An isoleucine on a β-strand, with a valine and a phenylalanine for neighbors, marks the site this nanobody (VHH) covers on a KOW domain-containing protein from Stentor coeruleus. All structures and binding effects described here are computed, and none has been checked by experiment.

Target sequence: MMSSHLSKDLKDKHGVRAMPIRRGDEVIVVRGQNKSHAGKVIAVYRKRFCIHIERYTKEKSNGQTVPVPVHTSNVFITKLKMTEDRKNLIERKAQNRRDKGKWAKKDIAGVD

Starting binder: EVQLVESGGGLVQPGGSLRLSCAASDYLSNYIALGWYRQAPGKGREFVAAIILEEIISYADSVKGRFTISRDNSKNTVYLQMNSLRAEDTAVYYCAAIRKSDITKRYWGQGTQVTVSS

This is the structural model for those sequences.
Amino acid sequence: MMSSHLSKDLKDKHGVRAMPIRRGDEVIVVRGQNKSHAGKVIAVYRKRFCIHIERYTKEKSNGQTVPVPVHTSNVFITKLKMTEDRKNLIERKAQNRRDKGKWAKKDIAGVD
Amino acid sequence: EVQLVESGGGLVQPGGSLRLSCAASDYLSNYIALGWYRQAPGKGREFVAAIILEEIISYADSVKGRFTISRDNSKNTVYLQMNSLRAEDTAVYYCAAIRKSDITKRYWGQGTQVTVSS
Repeated sequence: MMSSHLSKDLKDKHGVRAMPIRRGDEVIVVRGQNKSHAGKVIAVYRKRFCIHIERYTKEKSNGQTVPVPVHTSNVFITKLKMTEDRKNLIERKAQNRRDKGKWAKKDIAGVD
Repeated sequence: EVQLVESGGGLVQPGGSLRLSCAASDYLSNYIALGWYRQAPGKGREFVAAIILEEIISYADSVKGRFTISRDNSKNTVYLQMNSLRAEDTAVYYCAAIRKSDITKRYWGQGTQVTVSS
């Protein structure tokens, strides 16, 4: 699954650590050549595990401007594009994390 | 409108130290990225260091181990401690910031000159 980490604010808000990256999400680059570049994801290339980010381009030797590919492990999601299916995915992932916590806590506390 | 004011530049001998300060006009928690770039004469601006998402610290390879970025939230100020300075560190150093509210715009300070020479 082609996922990126959420910012701390988003992790705290939604109770999940990472989400599959999607066109329309806002991200910031934290590793690689152009650290601290922030922008909207304009394309996702799942076979290459890379994305294109708004206004993140380079000029080729022939004068053409092309997007710079960015690997999803090099970005954090700072704003999620919310759709109904995405809200459902977030809720399901957050519930699974809570259920794991209940299991671990029950295992410890289930001994009288 | 974001205002960034750098200070702390100057002339220093090789091996010396300087601490740069960047005072921001707004709370540091309002920024997704805060950091430093530098520009030597005849060269483009290059990344030096940044605090990203309030906790991810990143350095250019050329300064790693010698420079330390830090912040004081109560003073809305970001610092760059520069140790073991070399002639190639000579440049105008710029504070740069991106707001959480508008990630499409990077703000720049006016710059502070750092000169390393004997």

That isoleucine is target Ile28, and its neighbors are Val30 and Phe76. In the starting model, binder Ile52, Leu53 and Ile56 from CDR2 and Ile32 from CDR1 lie over this patch. The binder's framework meets target Lys35 and Ser36 through Phe47 and Tyr37, respectively. CDR3 reaches the target strands around Glu26 and Ala38, and its Lys100 forms a salt bridge with target Asp9. Every substitution below is made in the binder.

Round 1 tries Lys105→Thr in CDR3, where the lysine has no lasting contact with the target. The variant scores about level with the starting design and is not kept. Threonine finds no partner either, and binder Ile32 loses its contact with target Thr78 at no apparent cost.

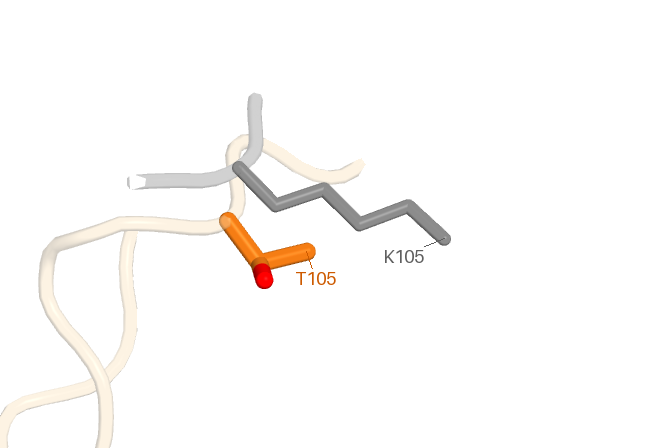
Binder Lys105→Thr, with the old side chain in gray and the new one in orange; target residues, blue in the close-ups, are too distant to appear here. Here and below, any dashes link polar atoms that lie close in one sampled model; the text counts only contacts that most of the models share.

Round 2 makes Leu53→His in CDR2, replacing a leucine that rests against target Ser7, Ile28 and Phe76. The result is expected to be a far weaker binder, so leucine stays. The model can no longer place the binder reliably. A flat, polar imidazole is probably a poor replacement for an aliphatic side chain on this largely nonpolar surface.

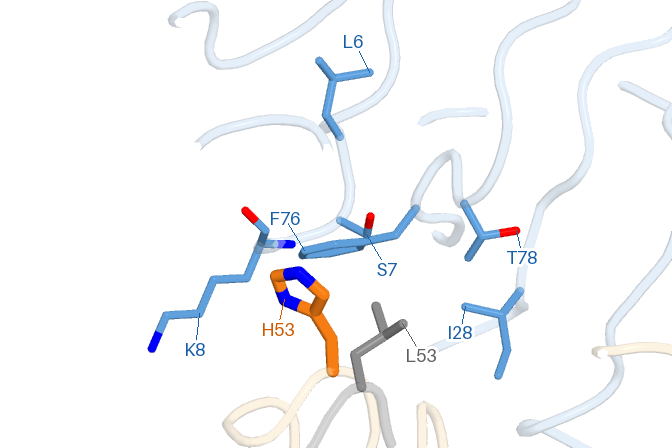
Binder Leu53→His with target Leu6, Ser7, Lys8, Ile28, Phe76 and Thr78.

In round 3 the substitution is Ile52→Trp, at a CDR2 position that contacts target Ile28, Val30 and Ser36. The calculation strongly disfavors it, and it is dropped. No dependable binding arrangement emerges. Tryptophan is hydrophobic too, so the likely problem is shape, with a broad indole unable to fit where isoleucine sits.

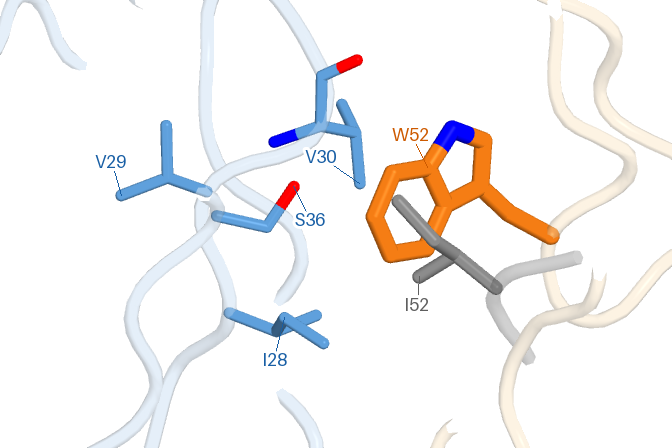
Binder Ile52→Trp with target Ile28, Val29, Val30 and Ser36.

Round 4 tests Ile52→Arg, changing the same isoleucine over target Ile28, Val30 and Ser36. This variant scores far below the starting design and is discarded. Its position on the target is again uncertain. Arginine is long and its charge is costly to bury; together with the tryptophan result, this suggests a need for a compact, nonpolar side chain.

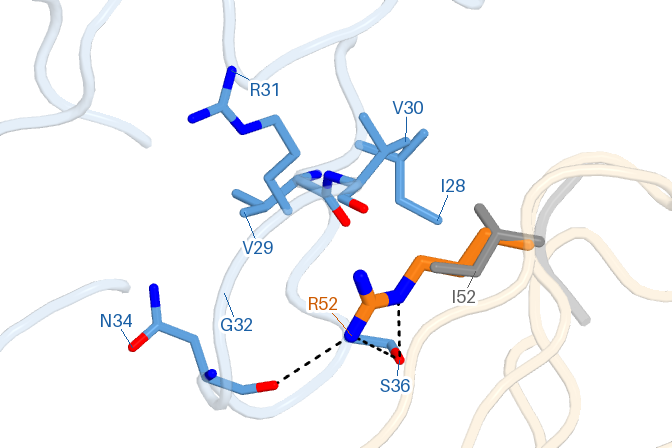
Binder Ile52→Arg with target residues including Ile28, Val30, Arg31 and Ser36.

Round 5 turns to Tyr59→Phe in CDR2, where the tyrosine hydrogen-bonds through its backbone to target Lys35. Predicted binding is about the same, and tyrosine is retained. Phenylalanine makes the same bond, as one would expect of a main-chain interaction that does not involve the deleted hydroxyl.

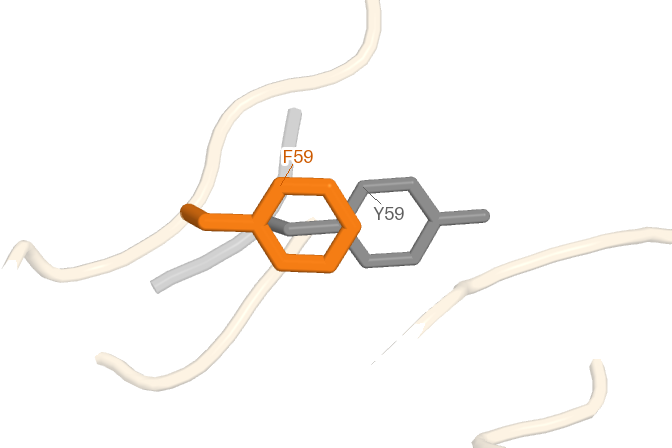
Binder Tyr59→Phe, with no target residue near enough to be drawn.

Round 6 introduces Ile98→Arg in CDR3, where the isoleucine only grazes target Ser36 and Ala38. The variant is expected to be a weaker binder and is set aside. Arginine does gain contacts, hydrogen-bonding to the backbone of target Ser36 and lying against Ala38, so the contacts alone do not explain the loss. Stripping water from its charged group may cost more than they return.

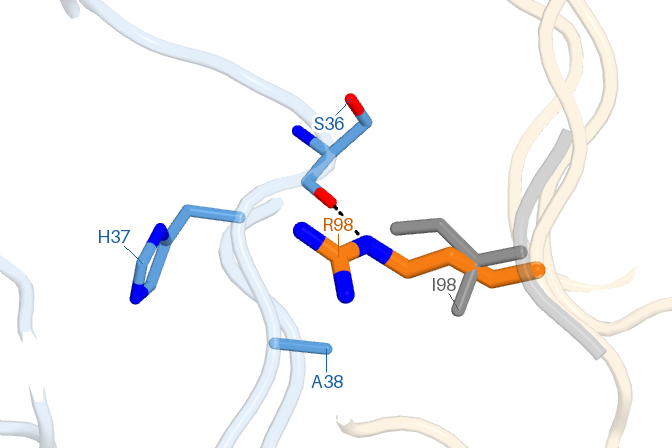
Binder Ile98→Arg with target Ser36, His37 and Ala38.

Round 7 makes Arg106→Gln, replacing a CDR3 arginine that hydrogen-bonds to target Ser36. The calculation has no real preference, and arginine remains. Glutamine makes no persistent contact with the target, which suggests that the original bond contributes little on balance, perhaps because water can take its place.

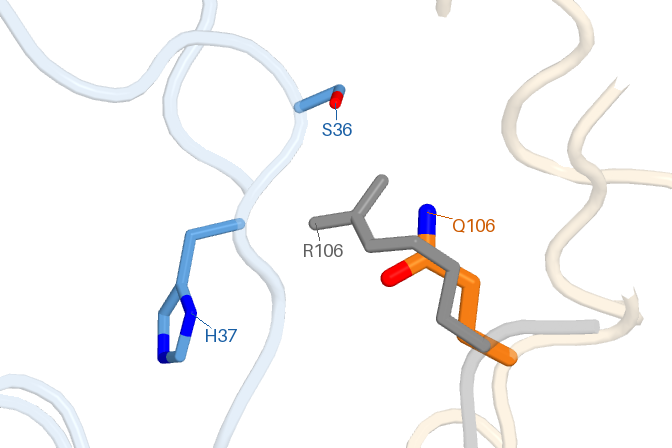
Binder Arg106→Gln with target Ser36 and His37.

In round 8, Glu55→Asp shortens a CDR2 side chain that just brushes target Lys8. It scores on a par with the starting design and is not carried forward. Aspartate keeps the negative charge but has no regular contact with the target, so the glancing contact with the lysine seems dispensable.

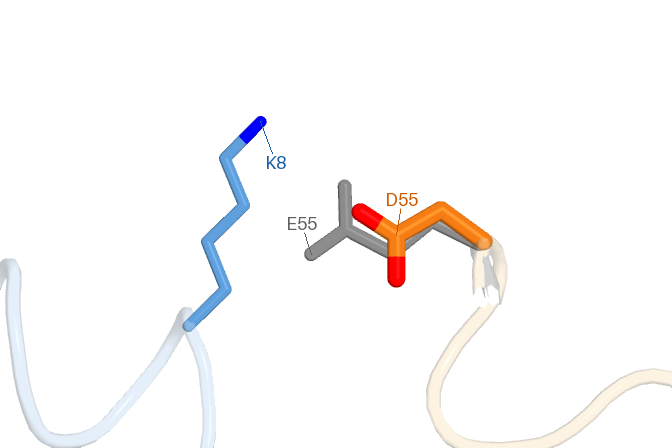
Binder Glu55→Asp with target Lys8.

Round 9 moves to CDR1 with Ile32→Val, trimming a residue that lies against target Ile28 and Thr78. Expected binding is essentially unchanged, and isoleucine stays. Valine holds on to target Ile28 while letting go of Thr78, a further sign that this reach to the threonine matters little.

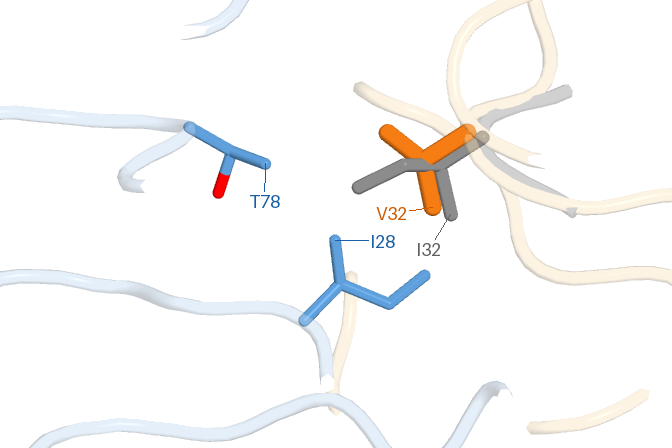
Binder Ile32→Val with target Ile28 and Thr78.

Round 10 tries Ile103→Asp in CDR3, where the isoleucine covers target Glu26, Ala38 and Gly39. The substitution is disfavored by the calculation and rejected. Aspartate gains a hydrogen bond to target Thr78, but it gives up Ala38 and Gly39 and sits against the negatively charged Glu26. Binder Ile32 also parts from target Thr78. Charge repulsion and lost nonpolar packing probably outweigh the new bond.

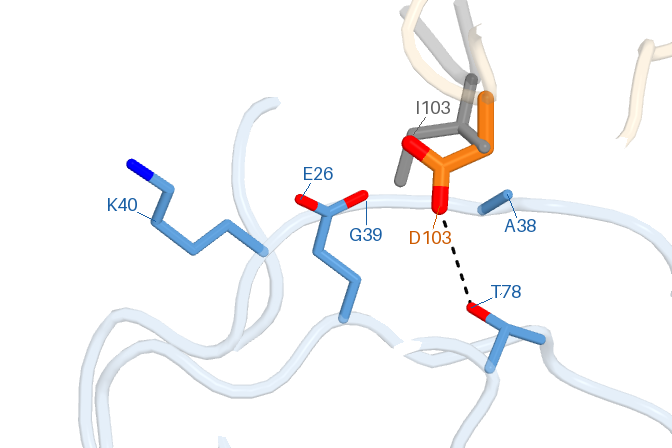
Binder Ile103→Asp with target Glu26, Ala38, Gly39, Lys40 and Thr78.

In round 11, Ala33→Phe enlarges a CDR1 residue that has only marginal contact with target Ile28 and Ser36. The score hardly moves, so alanine is kept. The ring settles against both target residues, while binder Ile52 loses target Ser36 and binder Ile32 loses target Thr78. The added bulk appears to trade one set of contacts for another.

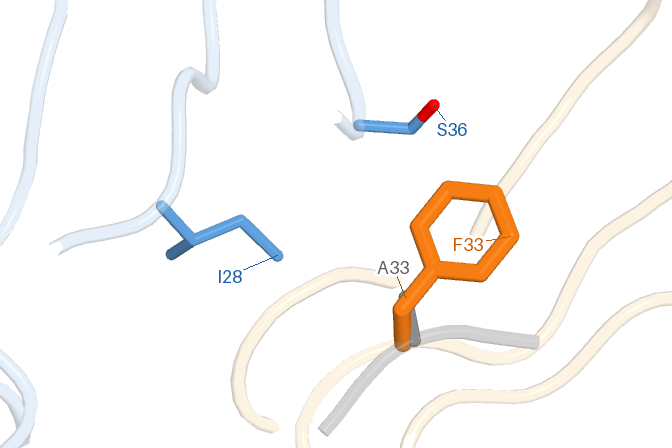
Binder Ala33→Phe with target Ile28 and Ser36.

Round 12 places the same ring next door with Ile32→Phe, where the isoleucine contacts target Ile28 and Thr78. A much weaker binder is expected, and the substitution is dropped. The modeled complex is too uncertain to read contacts from. A rigid aromatic ring may be too bulky here, keeping the neighboring side chains from seating.

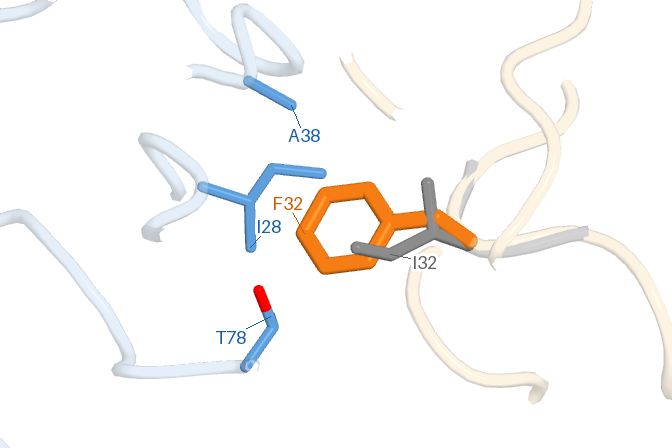
Binder Ile32→Phe, superimposed on the earlier design's pose, with target Ile28, Ala38 and Thr78.

Round 13 makes Thr104→Ser in CDR3, where the threonine lightly touches target Arg55. The variant scores above the starting design and becomes the best design so far, carrying Ser104 forward. Serine touches target Arg55 just as lightly, so the contacts offer no explanation. Removing the β-branch might let the loop adopt a more comfortable shape.

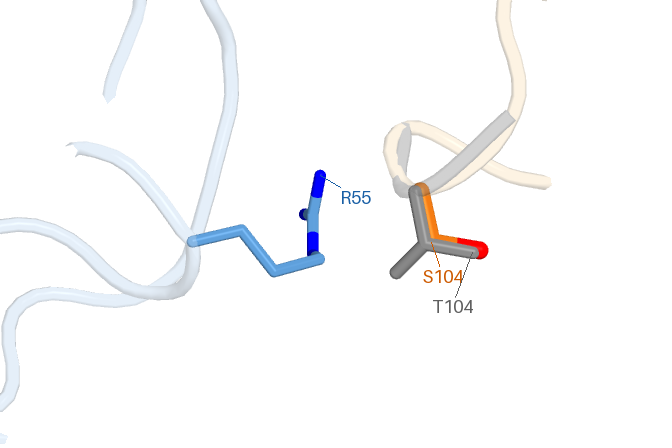
Binder Thr104→Ser with target Arg55.

Round 14 tests Ile56→Thr in CDR2, replacing an isoleucine that spans target Val30 and Phe76. It scores below the best design so far and is not adopted. Threonine still meets target Val30 but no longer reaches Phe76. Being shorter and more polar, it probably covers this part of the hydrophobic patch less well.

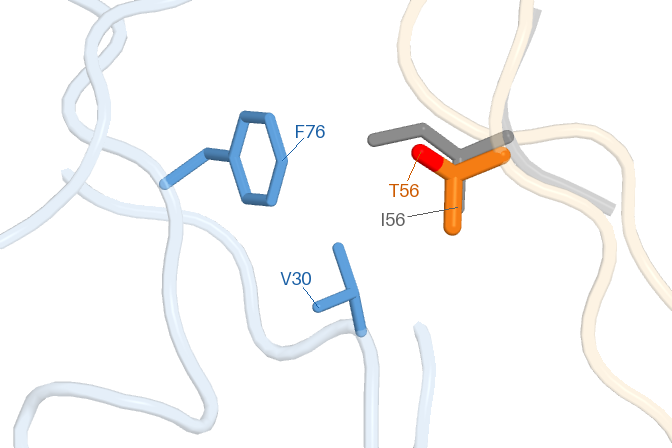
Binder Ile56→Thr with target Val30 and Phe76.

Round 15 brings Leu53→Arg, revisiting the CDR2 leucine that sits on target Ser7, Ile28 and Phe76. The calculation heavily disfavors it, and leucine is retained. As with histidine, the binder has no well-defined placement. Both replacements put a polar group where an aliphatic one lay, suggesting that the interface depends on close nonpolar packing here.

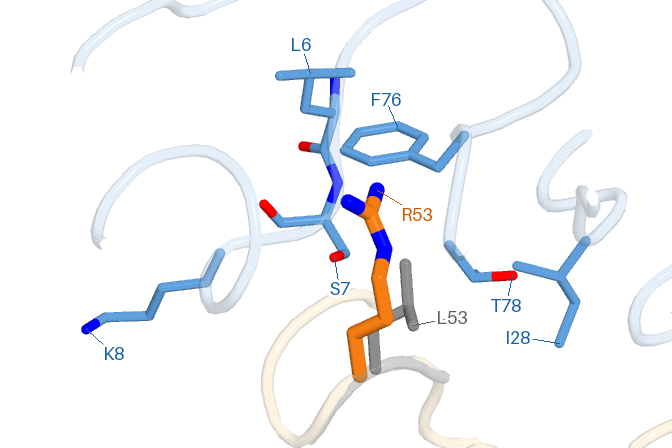
Binder Leu53→Arg, superimposed on the earlier design's pose, with target Leu6, Ser7, Lys8, Ile28, Phe76 and Thr78.

In round 16 the substitution is Ser58→Ala, at a CDR2 serine that hydrogen-bonds to the backbone of target Val30. The variant is expected to be a stronger binder, so Ala58 joins Ser104 in the best design so far. Alanine loses the bond and only skims target Val30 and Lys35, leaving no obvious gain in contacts. Possibly the serine's bond does not repay the cost of removing its hydroxyl from water.

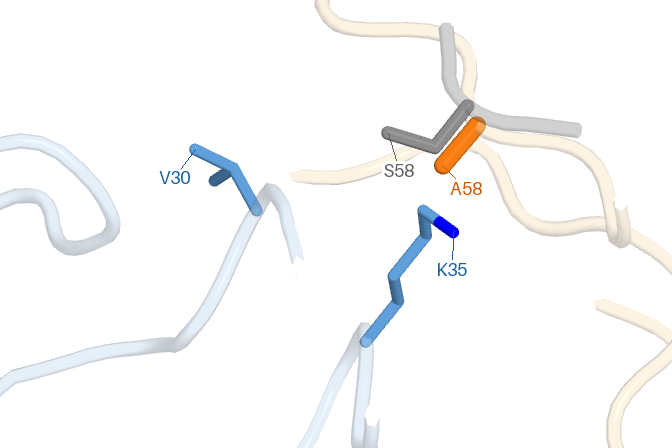
Binder Ser58→Ala with target Val30 and Lys35.

Round 17 tries Ile32→Ala in CDR1; in the best design so far, this isoleucine leans only on target Ile28. The two designs score much alike, and isoleucine stays. Alanine retains just a faint contact with target Ile28, and binder Glu54 comes close to the like-charged target Asp9. Position 32 appears to supply little of the predicted affinity, even though phenylalanine there is disruptive.

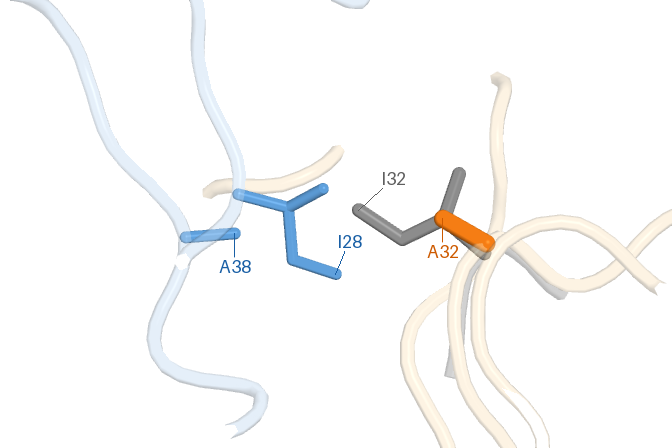
Binder Ile32→Ala with target Ile28 and Ala38.

Round 18 makes Tyr31→Phe at a CDR1 position with no sustained target contact. The calculation rates it about equal to the best design so far, which stands. Phenylalanine does not engage the target either, so the hydroxyl probably has no role at the interface.

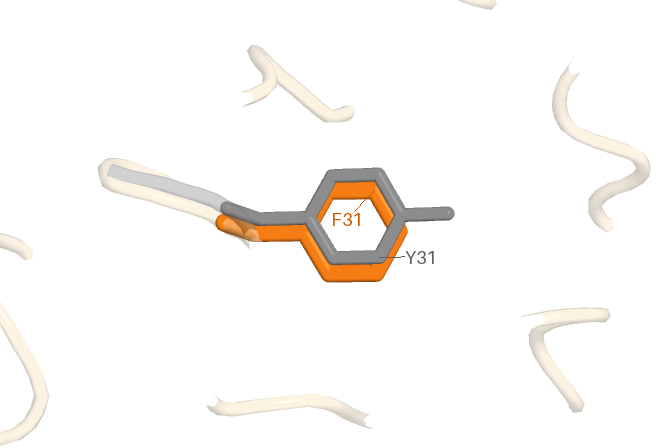
Binder Tyr31→Phe, with no target residue close enough to show.

Round 19 tests Ile32→Leu, shifting the branch point of the CDR1 side chain that rests on target Ile28. It is neither favored nor disfavored to any real degree and is not kept. Leucine reaches target Ile28 and Thr78, while binder Leu53 loses the contact it has with target Thr78 in the best design so far. The exchange looks even, and it fits a position that accepts several aliphatic shapes.

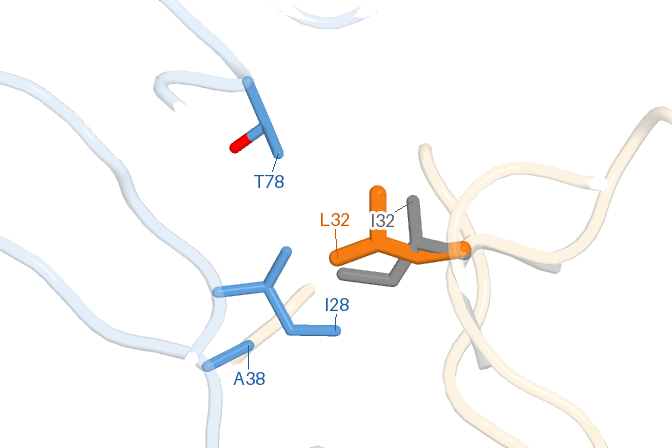
Binder Ile32→Leu with target Ile28, Ala38 and Thr78.

The best design overall carries Ser58→Ala + Thr104→Ser. It scores far above the starting design, and its interface is predicted with moderate confidence.

Final binder: EVQLVESGGGLVQPGGSLRLSCAASDYLSNYIALGWYRQAPGKGREFVAAIILEEIIAYADSVKGRFTISRDNSKNTVYLQMNSLRAEDTAVYYCAAIRKSDISKRYWGQGTQVTVSS

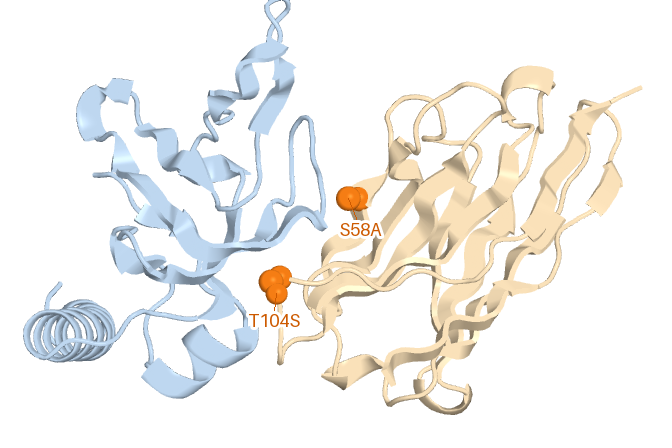
The final complex, with the target in pale blue, the binder in pale orange and the side chains from Ser58→Ala + Thr104→Ser as orange spheres.

The predictions favor a binder that covers target Ile28, Val30 and Phe76 with medium-sized aliphatic side chains. Binder Ile52, Leu53 and Ile56 appear to carry this part of the interface, with Ile103 adding nonpolar cover over target Ala38 and Gly39. Small residues are preferred at two lightly engaged binder positions, alanine at 58 and serine at 104, although the reasons are uncertain. Binder position 32 accepts alanine, valine, leucine or isoleucine, and the substitutions tried at 31, 33, 55, 59, 105 and 106 make little difference. Binder Tyr37, Phe47 and Lys100 keep their contacts in the final model, but their contributions are untested.

The choices the predictions penalize most in the binder are tryptophan or arginine at 52, histidine or arginine at 53, and phenylalanine at 32. They also argue against threonine at 56, arginine at 98, and an acidic residue at 103 beside target Glu26. Extra hydrogen bonds are a poor guide here, since two disfavored substitutions gain one and a favored substitution gives one up. On this surface, the calculation seems to reward well-fitted nonpolar packing above all.